# An antibody Fv against an Acidimicrobiaceae SCP2 domain

The binder covers a mixed surface on an SCP2 domain-containing protein from Acidimicrobiaceae. Its heavy chain (HC) lies mainly against strands bearing threonines and a lysine, while its light chain (LC) lies against helices rich in methionine and leucine. All structures and changes in binding described here are computed, and none is measured.

Target sequence: MGKWLSQEWIDDTKALGGDMPVRPGLGAKINYLVTDGPEGDAQYFWVVEDGRLSDAGLGELEGAELQMTMTYEDARSIQTGSLDANTAFMQGKLKVTGSDMSKLLQLLPITSSPEYRTLETKLAELTEF

Starting design: VH: EVQLVQSGAEVKKPGASVKVSCKASGYTSKAYFIYWVRQAPGQGLEWIGEITSYNGETNFNEKFKSRATLTVDTSTSTAYLELSSLRSEDTAVYYCARLRGKRYWGQGTLVTVSS VL: DIQMTQSPSSLSASVGDRVTITCKASQNIYNFLAWFQQKPGKAPKGLIYSADKLESGVPSRFSGSGSGTDFTLTISSLQPEDFATYYCQQFLLSPYTFGQGTKVEIK

Computed backbone of the complex, before any changes:
């Protein structure tokens, strides 16, 4: 069981995200900033290619098209399933910015899918918060 | 509770610039963004753009991008909208807004552009 | 840009009436839709977010429904304080456009 925002959590994320259905041409490079945590701010990144997670890591990815920013408490609520990500966006708790905002449209079919909901549930079960 | 207080009404001539301020009080976590909306007399609402307070990143309605500047001063919790090359069509009430679980709106700033 | 079209542009109603207002998006916006109320001379006030979720402090007579392109705001029993102009706004893609507004007037 991996501590949230640790390398083990990243490894679990990559394993689960790599098993998503292939969706040709859908992807984005995404930086995440989680602010105000007990150990300060945390950064990680995802690379989504053809509907699947092809890479992820701690830190900032140069050349990412999207930036997602949220507080530690809000991010924890999303990760534990108590706050829906679309609701968080509409409430201003999840902020999406970036150099190519059209990439957000490419993520929505993925993140709105039942396979993605299953991934979120499985990852939460493997994660110590 | 967050309160947003905007600067007072402005009267400008065509071609001038205006700078509207929006000061947050009562709650000062790292704000994710402040956005700006305007409303011409008798008209509907129009989204202008937004700024992310923690890093200054902006996103604009293309209609305003060449004339609008958004900034934030985190030490004073104050956001600014500057609109240049004013025209009579820019006469409107300008609102700042912040969303954090609940929508918080400034009281509005009337900008009148007349010869 | 995503166009948001409200219907009707105005309506007259009596206290106690059930009022419905529709909002149509020019493309799929999923549930990235909010509803606002505005009284003359005042800033807008949020009512509904994520298409169907009530903002805190908003009376339960307000409800939202819909997803995709077709959305509805309903006031189940109109009260005197509900005579106002109502706007929808999409939050999927910038510019985050508003509908043209629906004025609810006393009959």

Numbering is sequential along each chain, rather than following an antibody scheme. Binder residues carry HC or LC, and residues without a prefix belong to the target.

## HC CDR3 and the helix ending at Q91

Trial 1 makes the replacement HC G101->D in the starting design, where the glycine forms a backbone-to-backbone hydrogen bond with Q91. The change is predicted to impair binding severely, and it is not kept. The variant has no reliable pose. In this setting, a side chain may obstruct the close approach that the backbone bond needs.

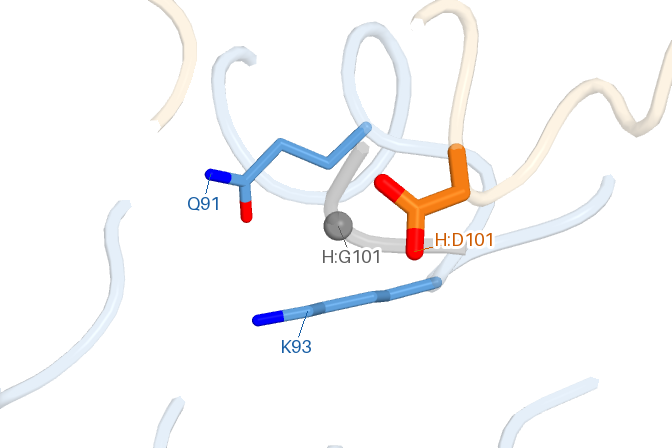
HC G101->D near Q91 and K93, overlaid on the earlier pose, with the old side chain in gray, the new one in orange and target residues in blue. Here and below, any dashes link polar atoms that lie close in one sampled model; the discussion ignores those that don't recur across predictions.

Trial 2 combines HC F33->G, HC G101->N and LC F91->L. Besides the glycine's bond to Q91, this affects HC F33, which rests on K95, and LC F91, which rests on M90. The variant scores far below the starting design. Its placement is uncertain, and although losing two aromatic rings could be costly, no single replacement can be blamed.

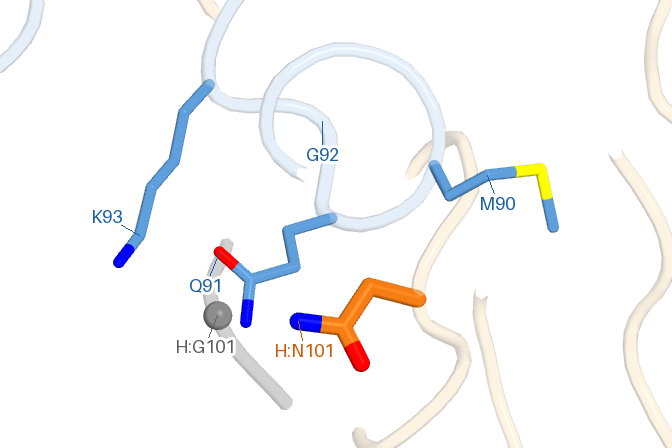
HC G101->N overlaid on the earlier pose, with M90, Q91, G92 and K93.

Trial 3 tests HC G101->R alone, again at the backbone bond to Q91. It is predicted to be strongly deleterious, with no dependable model of the complex. Since both charges fare badly in this background, space or loop shape seems a likelier constraint than charge.

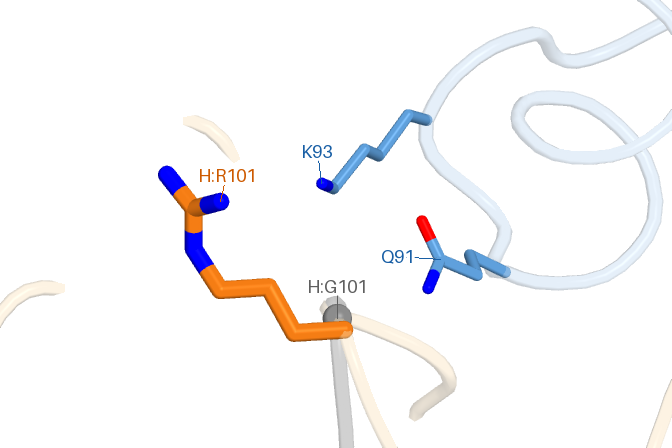
HC G101->R beside Q91 and K93.

## The L105 patch and the strand face

In trial 4, LC L92->N replaces a CDR3 leucine that lies against L105. The variant comes out far behind in the prediction and cannot be positioned with confidence. Asparagine is similar in size but polar, so it is probably a poor partner for a leucine on the target's helix.

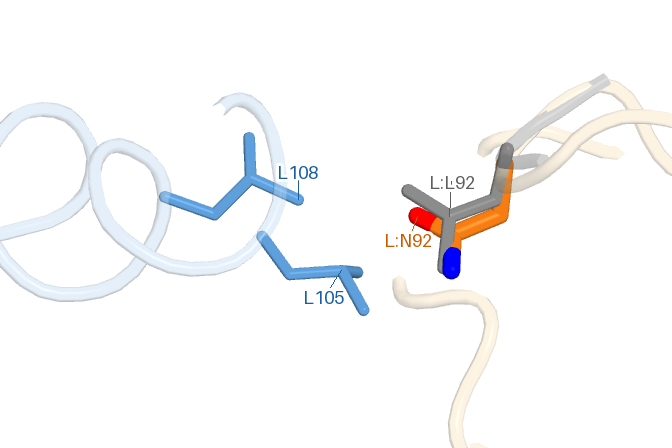
LC L92->N overlaid on the earlier pose, with L105 and L108.

Trial 5 brings together HC Y32->W, LC K53->R and LC L92->F. HC Y32, in CDR1, hydrogen-bonds to T35 and the T71 backbone and lies across T69, M70, T71 and K95. LC K53 touches T87, and LC L92 touches L105. The combination is predicted to impair binding greatly, and no clear pose emerges. Each replacement keeps the general chemistry but adds bulk, so crowding is possible, though its source is unresolved.

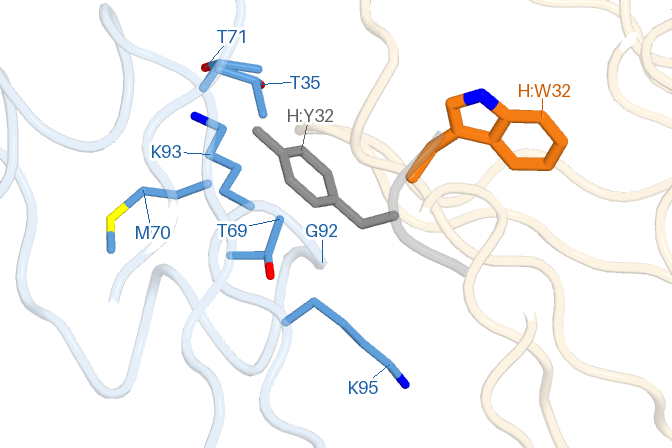
HC Y32->W among T35, T69, M70, T71 and K95.

Trial 6 makes HC Y32->E, HC G101->T and LC N31->S. These alter the tyrosine on the strands, the glycine bonded to Q91 and an asparagine that only grazes N86 and M90. The variant scores below the starting design, and its contacts are uncertain. Glutamate cannot supply the tyrosine's flat packing surface, but the other replacements may also contribute.

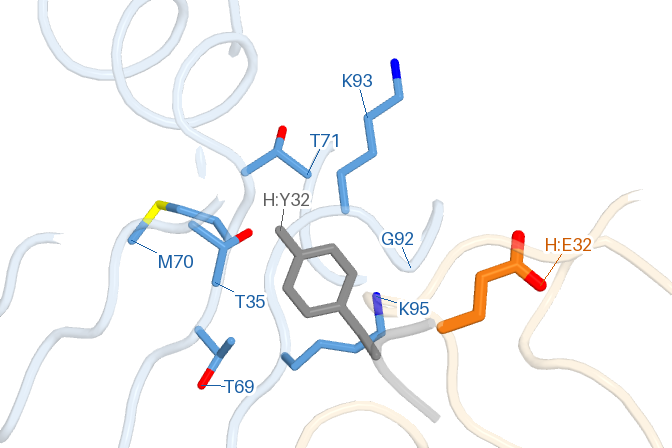
HC Y32->E with T35, T69, M70, T71 and K95.

Trial 7, HC R100->H, replaces the CDR3 arginine that forms a salt bridge with D74. It is predicted to be deleterious, so the starting design remains the best design so far. No trustworthy pose is available, but histidine, shorter and mostly uncharged at neutral pH, is unlikely to sustain the bridge.

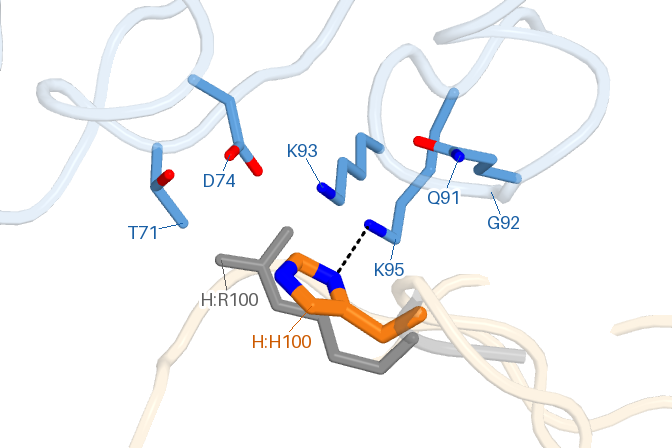
HC R100->H near D74, T71 and K95.

## Around M101 and M90

Trial 8 introduces LC S94->P at a CDR3 serine with no consistent target contact. The replacement is predicted to improve binding greatly and is carried forward. The proline sits against M101. Its ring offers the methionine a compact nonpolar surface, and its restricted backbone may also steady the loop.

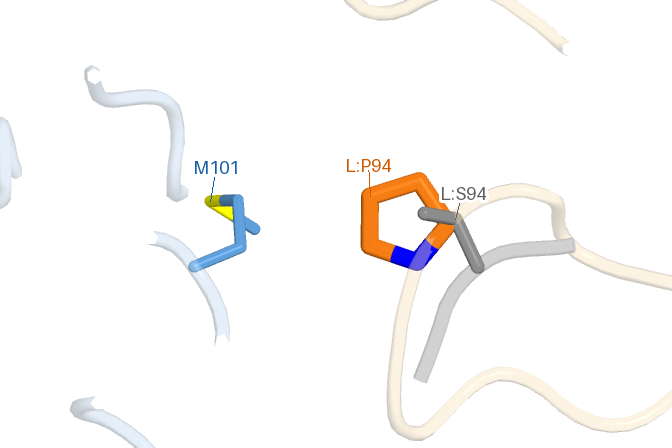
LC S94->P beside M101.

Trial 9 makes HC G101->Y on this new background, replacing the glycine whose backbone meets Q91. It scores far below the best design so far. The binding mode is unresolved, and a large ring may simply not fit where the two backbones meet.

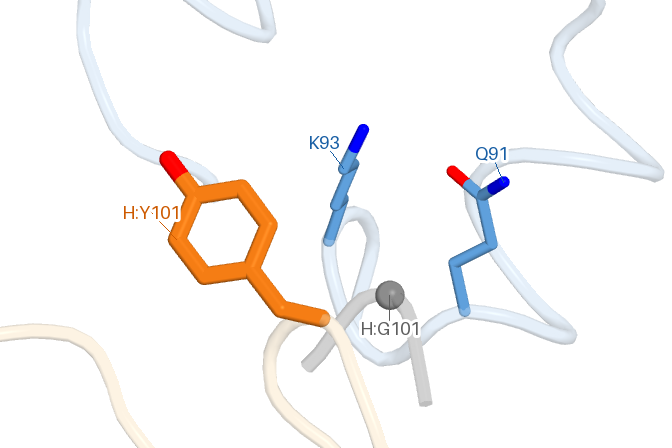
HC G101->Y with Q91 and K93.

In trial 10, LC S50->Q lengthens a CDR2 residue that now only brushes M90. This is predicted to be beneficial, and the variant becomes the best design so far. The glutamine hydrogen-bonds to T87 and packs against both T87 and M90. Its extra reach appears to suit a helix that presents polar and nonpolar groups side by side.

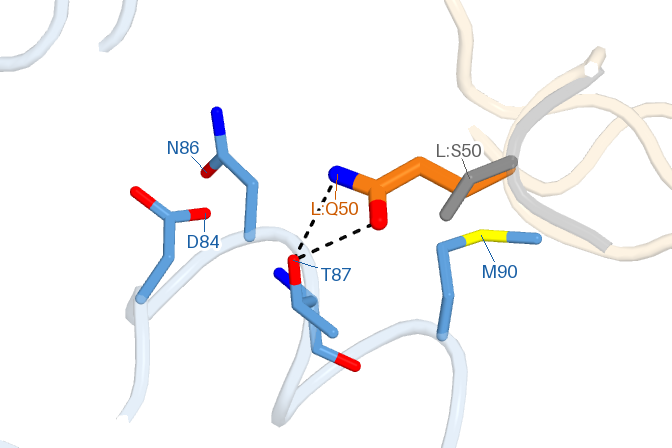
LC S50->Q with D84, N86, T87 and M90.

Trial 11 tests LC L33->Y, at a CDR1 leucine in marginal contact with M90. It comes out behind in the prediction and is dropped. The tyrosine engages M90 no better, and a hydrogen bond from HC N59 to the V96 backbone disappears. The added bulk may shift the Fv, although the local contacts do not explain this distant loss.

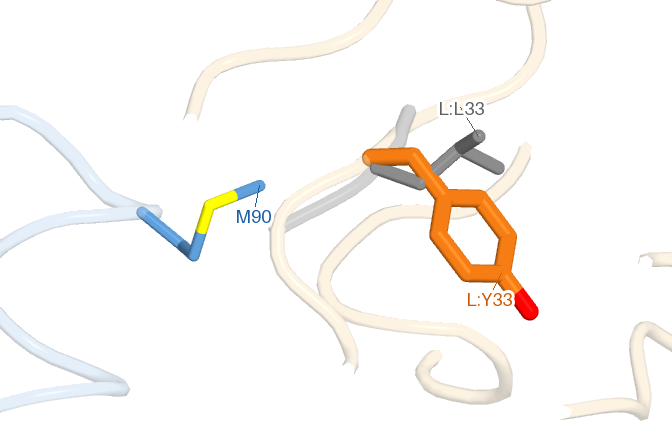
LC L33->Y near M90.

Trial 12, LC P94->F, replaces the proline lying on M101. The variant scores far below the best design so far. Phenylalanine still touches M101, but neighbouring LC L93 loses its own contact with that methionine. Nonpolar character alone is thus insufficient, and proline's small size or its hold on the loop probably matters.

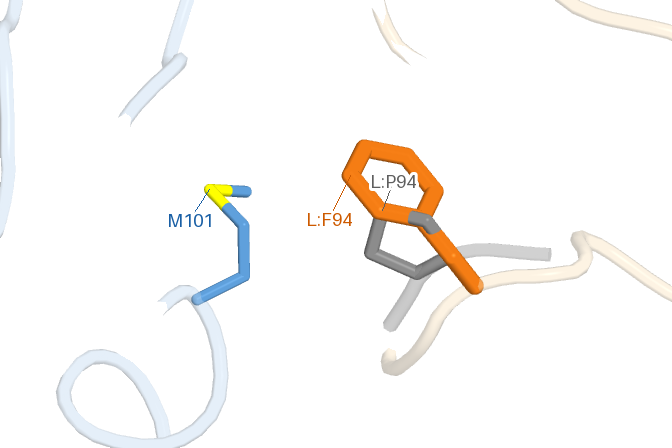
LC P94->F against M101.

## The V96 strand and the adjoining helix

Trial 13 makes HC N59->F in CDR2, where the asparagine hydrogen-bonds to the V96 backbone and contacts T97 and M101. The prediction is a large impairment of binding. The ring keeps both packing contacts but cannot form the hydrogen bond. This suggests that the strand's backbone needs a polar partner, which extra hydrophobic surface does not replace.

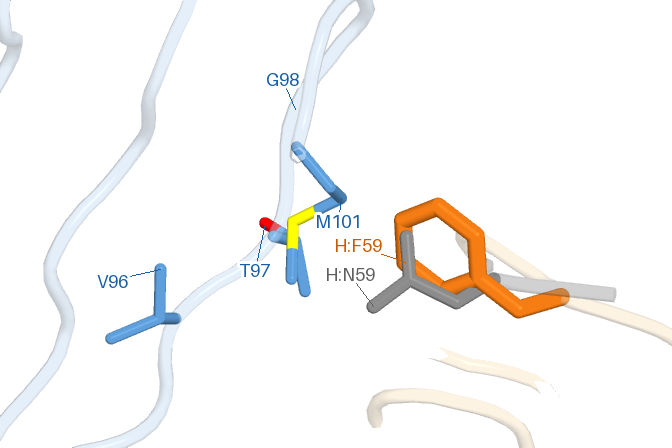
HC N59->F with V96, T97, G98 and M101.

In trial 14, LC L93->E replaces a leucine spanning M101 and L105. It is predicted to be strongly deleterious. The glutamate hardly reaches L105, LC P94 parts from M101, and the bond from HC N59 to V96 is lost, while HC A31 gains a contact with M70. A charge on this hydrophobic patch appears to unsettle the surrounding interface.

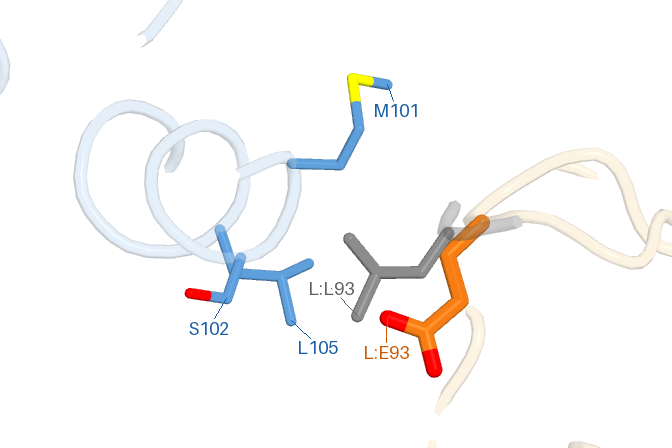
LC L93->E with M101, S102 and L105.

Trial 15, LC Y96->F, removes the hydroxyl from a CDR3 tyrosine that lightly touches F89 and M101. The variant comes out behind in the prediction, and the best design so far is retained. Phenylalanine makes no lasting target contact. The hydroxyl may provide useful reach, but such faint contacts explain little.

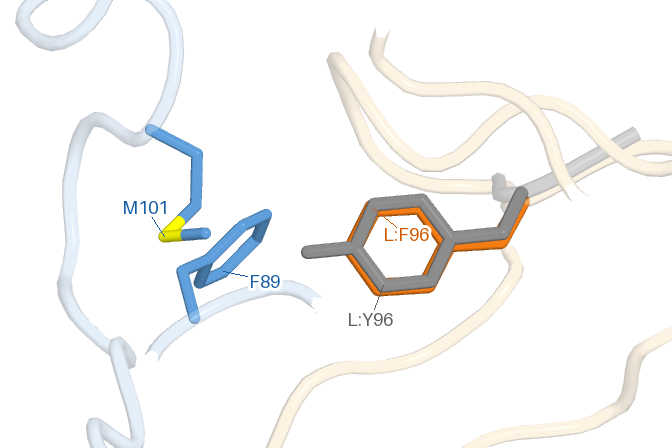
LC Y96->F near F89 and M101.

## The HC loops around G92 and K95

Trial 16 combines HC L99->N, HC R100->P and LC L92->Q. The original residues respectively pack against Q91 and G92, pair with D74 and lie on L105. The variant scores far below the best design so far and has no credible pose. The losses at HC 100 and LC 92 echo earlier single replacements, but their shares cannot be separated here.

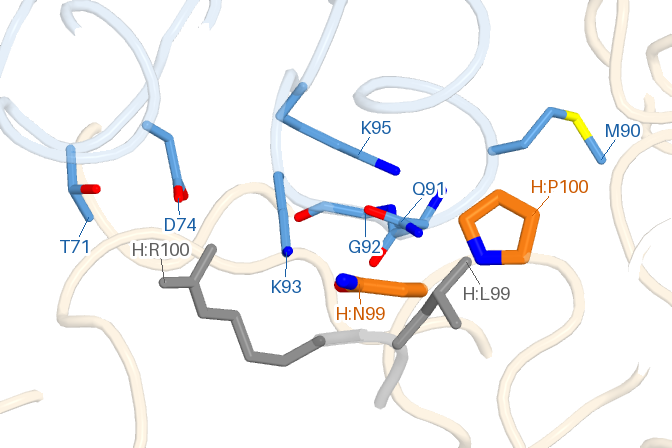
HC L99->N and HC R100->P overlaid on the earlier pose, with D74, Q91, G92 and K95.

Trial 17 combines HC A31->L, HC T52->V and HC G101->D. The alanine skims T35 and T69, the threonine skims K95 and T97, and the glycine bonds to the Q91 backbone. The set is predicted to improve binding, and all three replacements are kept. HC V52 packs against T69 and K95, while HC L31 and HC D101 make no stable target contact. Elsewhere, HC F33 gains K93 and L94, and HC Y32 gains packing on T71. HC Y54 loses its contact with the target's L33 and a hydrogen bond to D41, and HC L99 leaves Q91.

These shifts suggest that the HC loops settle differently, perhaps accommodating the aspartate that was predicted to be strongly deleterious alone in the starting design. Valine's nonpolar surface plausibly suits the T69 methyl group and the K95 hydrocarbon chain, but no replacement can be credited individually.

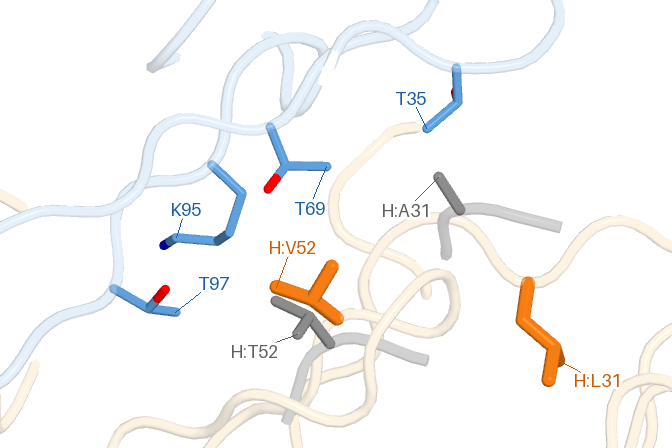
HC T52->V and HC A31->L with T35, T69, K95 and T97.

## The complex and the target's preferences

The best design overall carries LC S94->P, LC S50->Q, HC A31->L, HC T52->V and HC G101->D. It scores far above the starting design, and its interface is predicted with confidence.

Final design: VH: EVQLVQSGAEVKKPGASVKVSCKASGYTSKLYFIYWVRQAPGQGLEWIGEIVSYNGETNFNEKFKSRATLTVDTSTSTAYLELSSLRSEDTAVYYCARLRDKRYWGQGTLVTVSS VL: DIQMTQSPSSLSASVGDRVTITCKASQNIYNFLAWFQQKPGKAPKGLIYQADKLESGVPSRFSGSGSGTDFTLTISSLQPEDFATYYCQQFLLPPYTFGQGTKVEIK

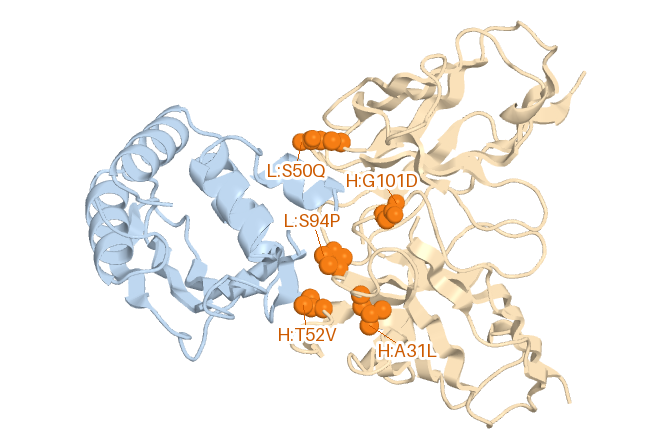
The final complex, with the target in pale blue, the binder in pale orange and the side chains that differ from the start as orange spheres.

On the helices, the predictions favor closely fitting nonpolar side chains: leucines at LC 92 and LC 93 against L105, and proline at LC 94 against M101. Aromatic LC F32, LC Y49 and LC F91 surround M90 in the model, while a glutamine at LC 50 is favored for reaching both M90 and T87.

On the strands and nearby, the predictions favor specific polar partners, namely asparagine at HC 59 for the V96 backbone and arginine at HC 100 for D74. In the final model, HC F33 and HC V52 cover T69 and K95, and HC E50 pairs with the charge of K95, although these contacts are not tested in isolation.

The predictions disfavor polar or charged residues facing L105, larger rings at LC 33 and LC 94, and loss of the LC Y96 hydroxyl or the polar contacts to V96 and D74. At HC 101, they favor glycine over every single replacement tried, with aspartate accepted only alongside the changes at HC 31 and HC 52.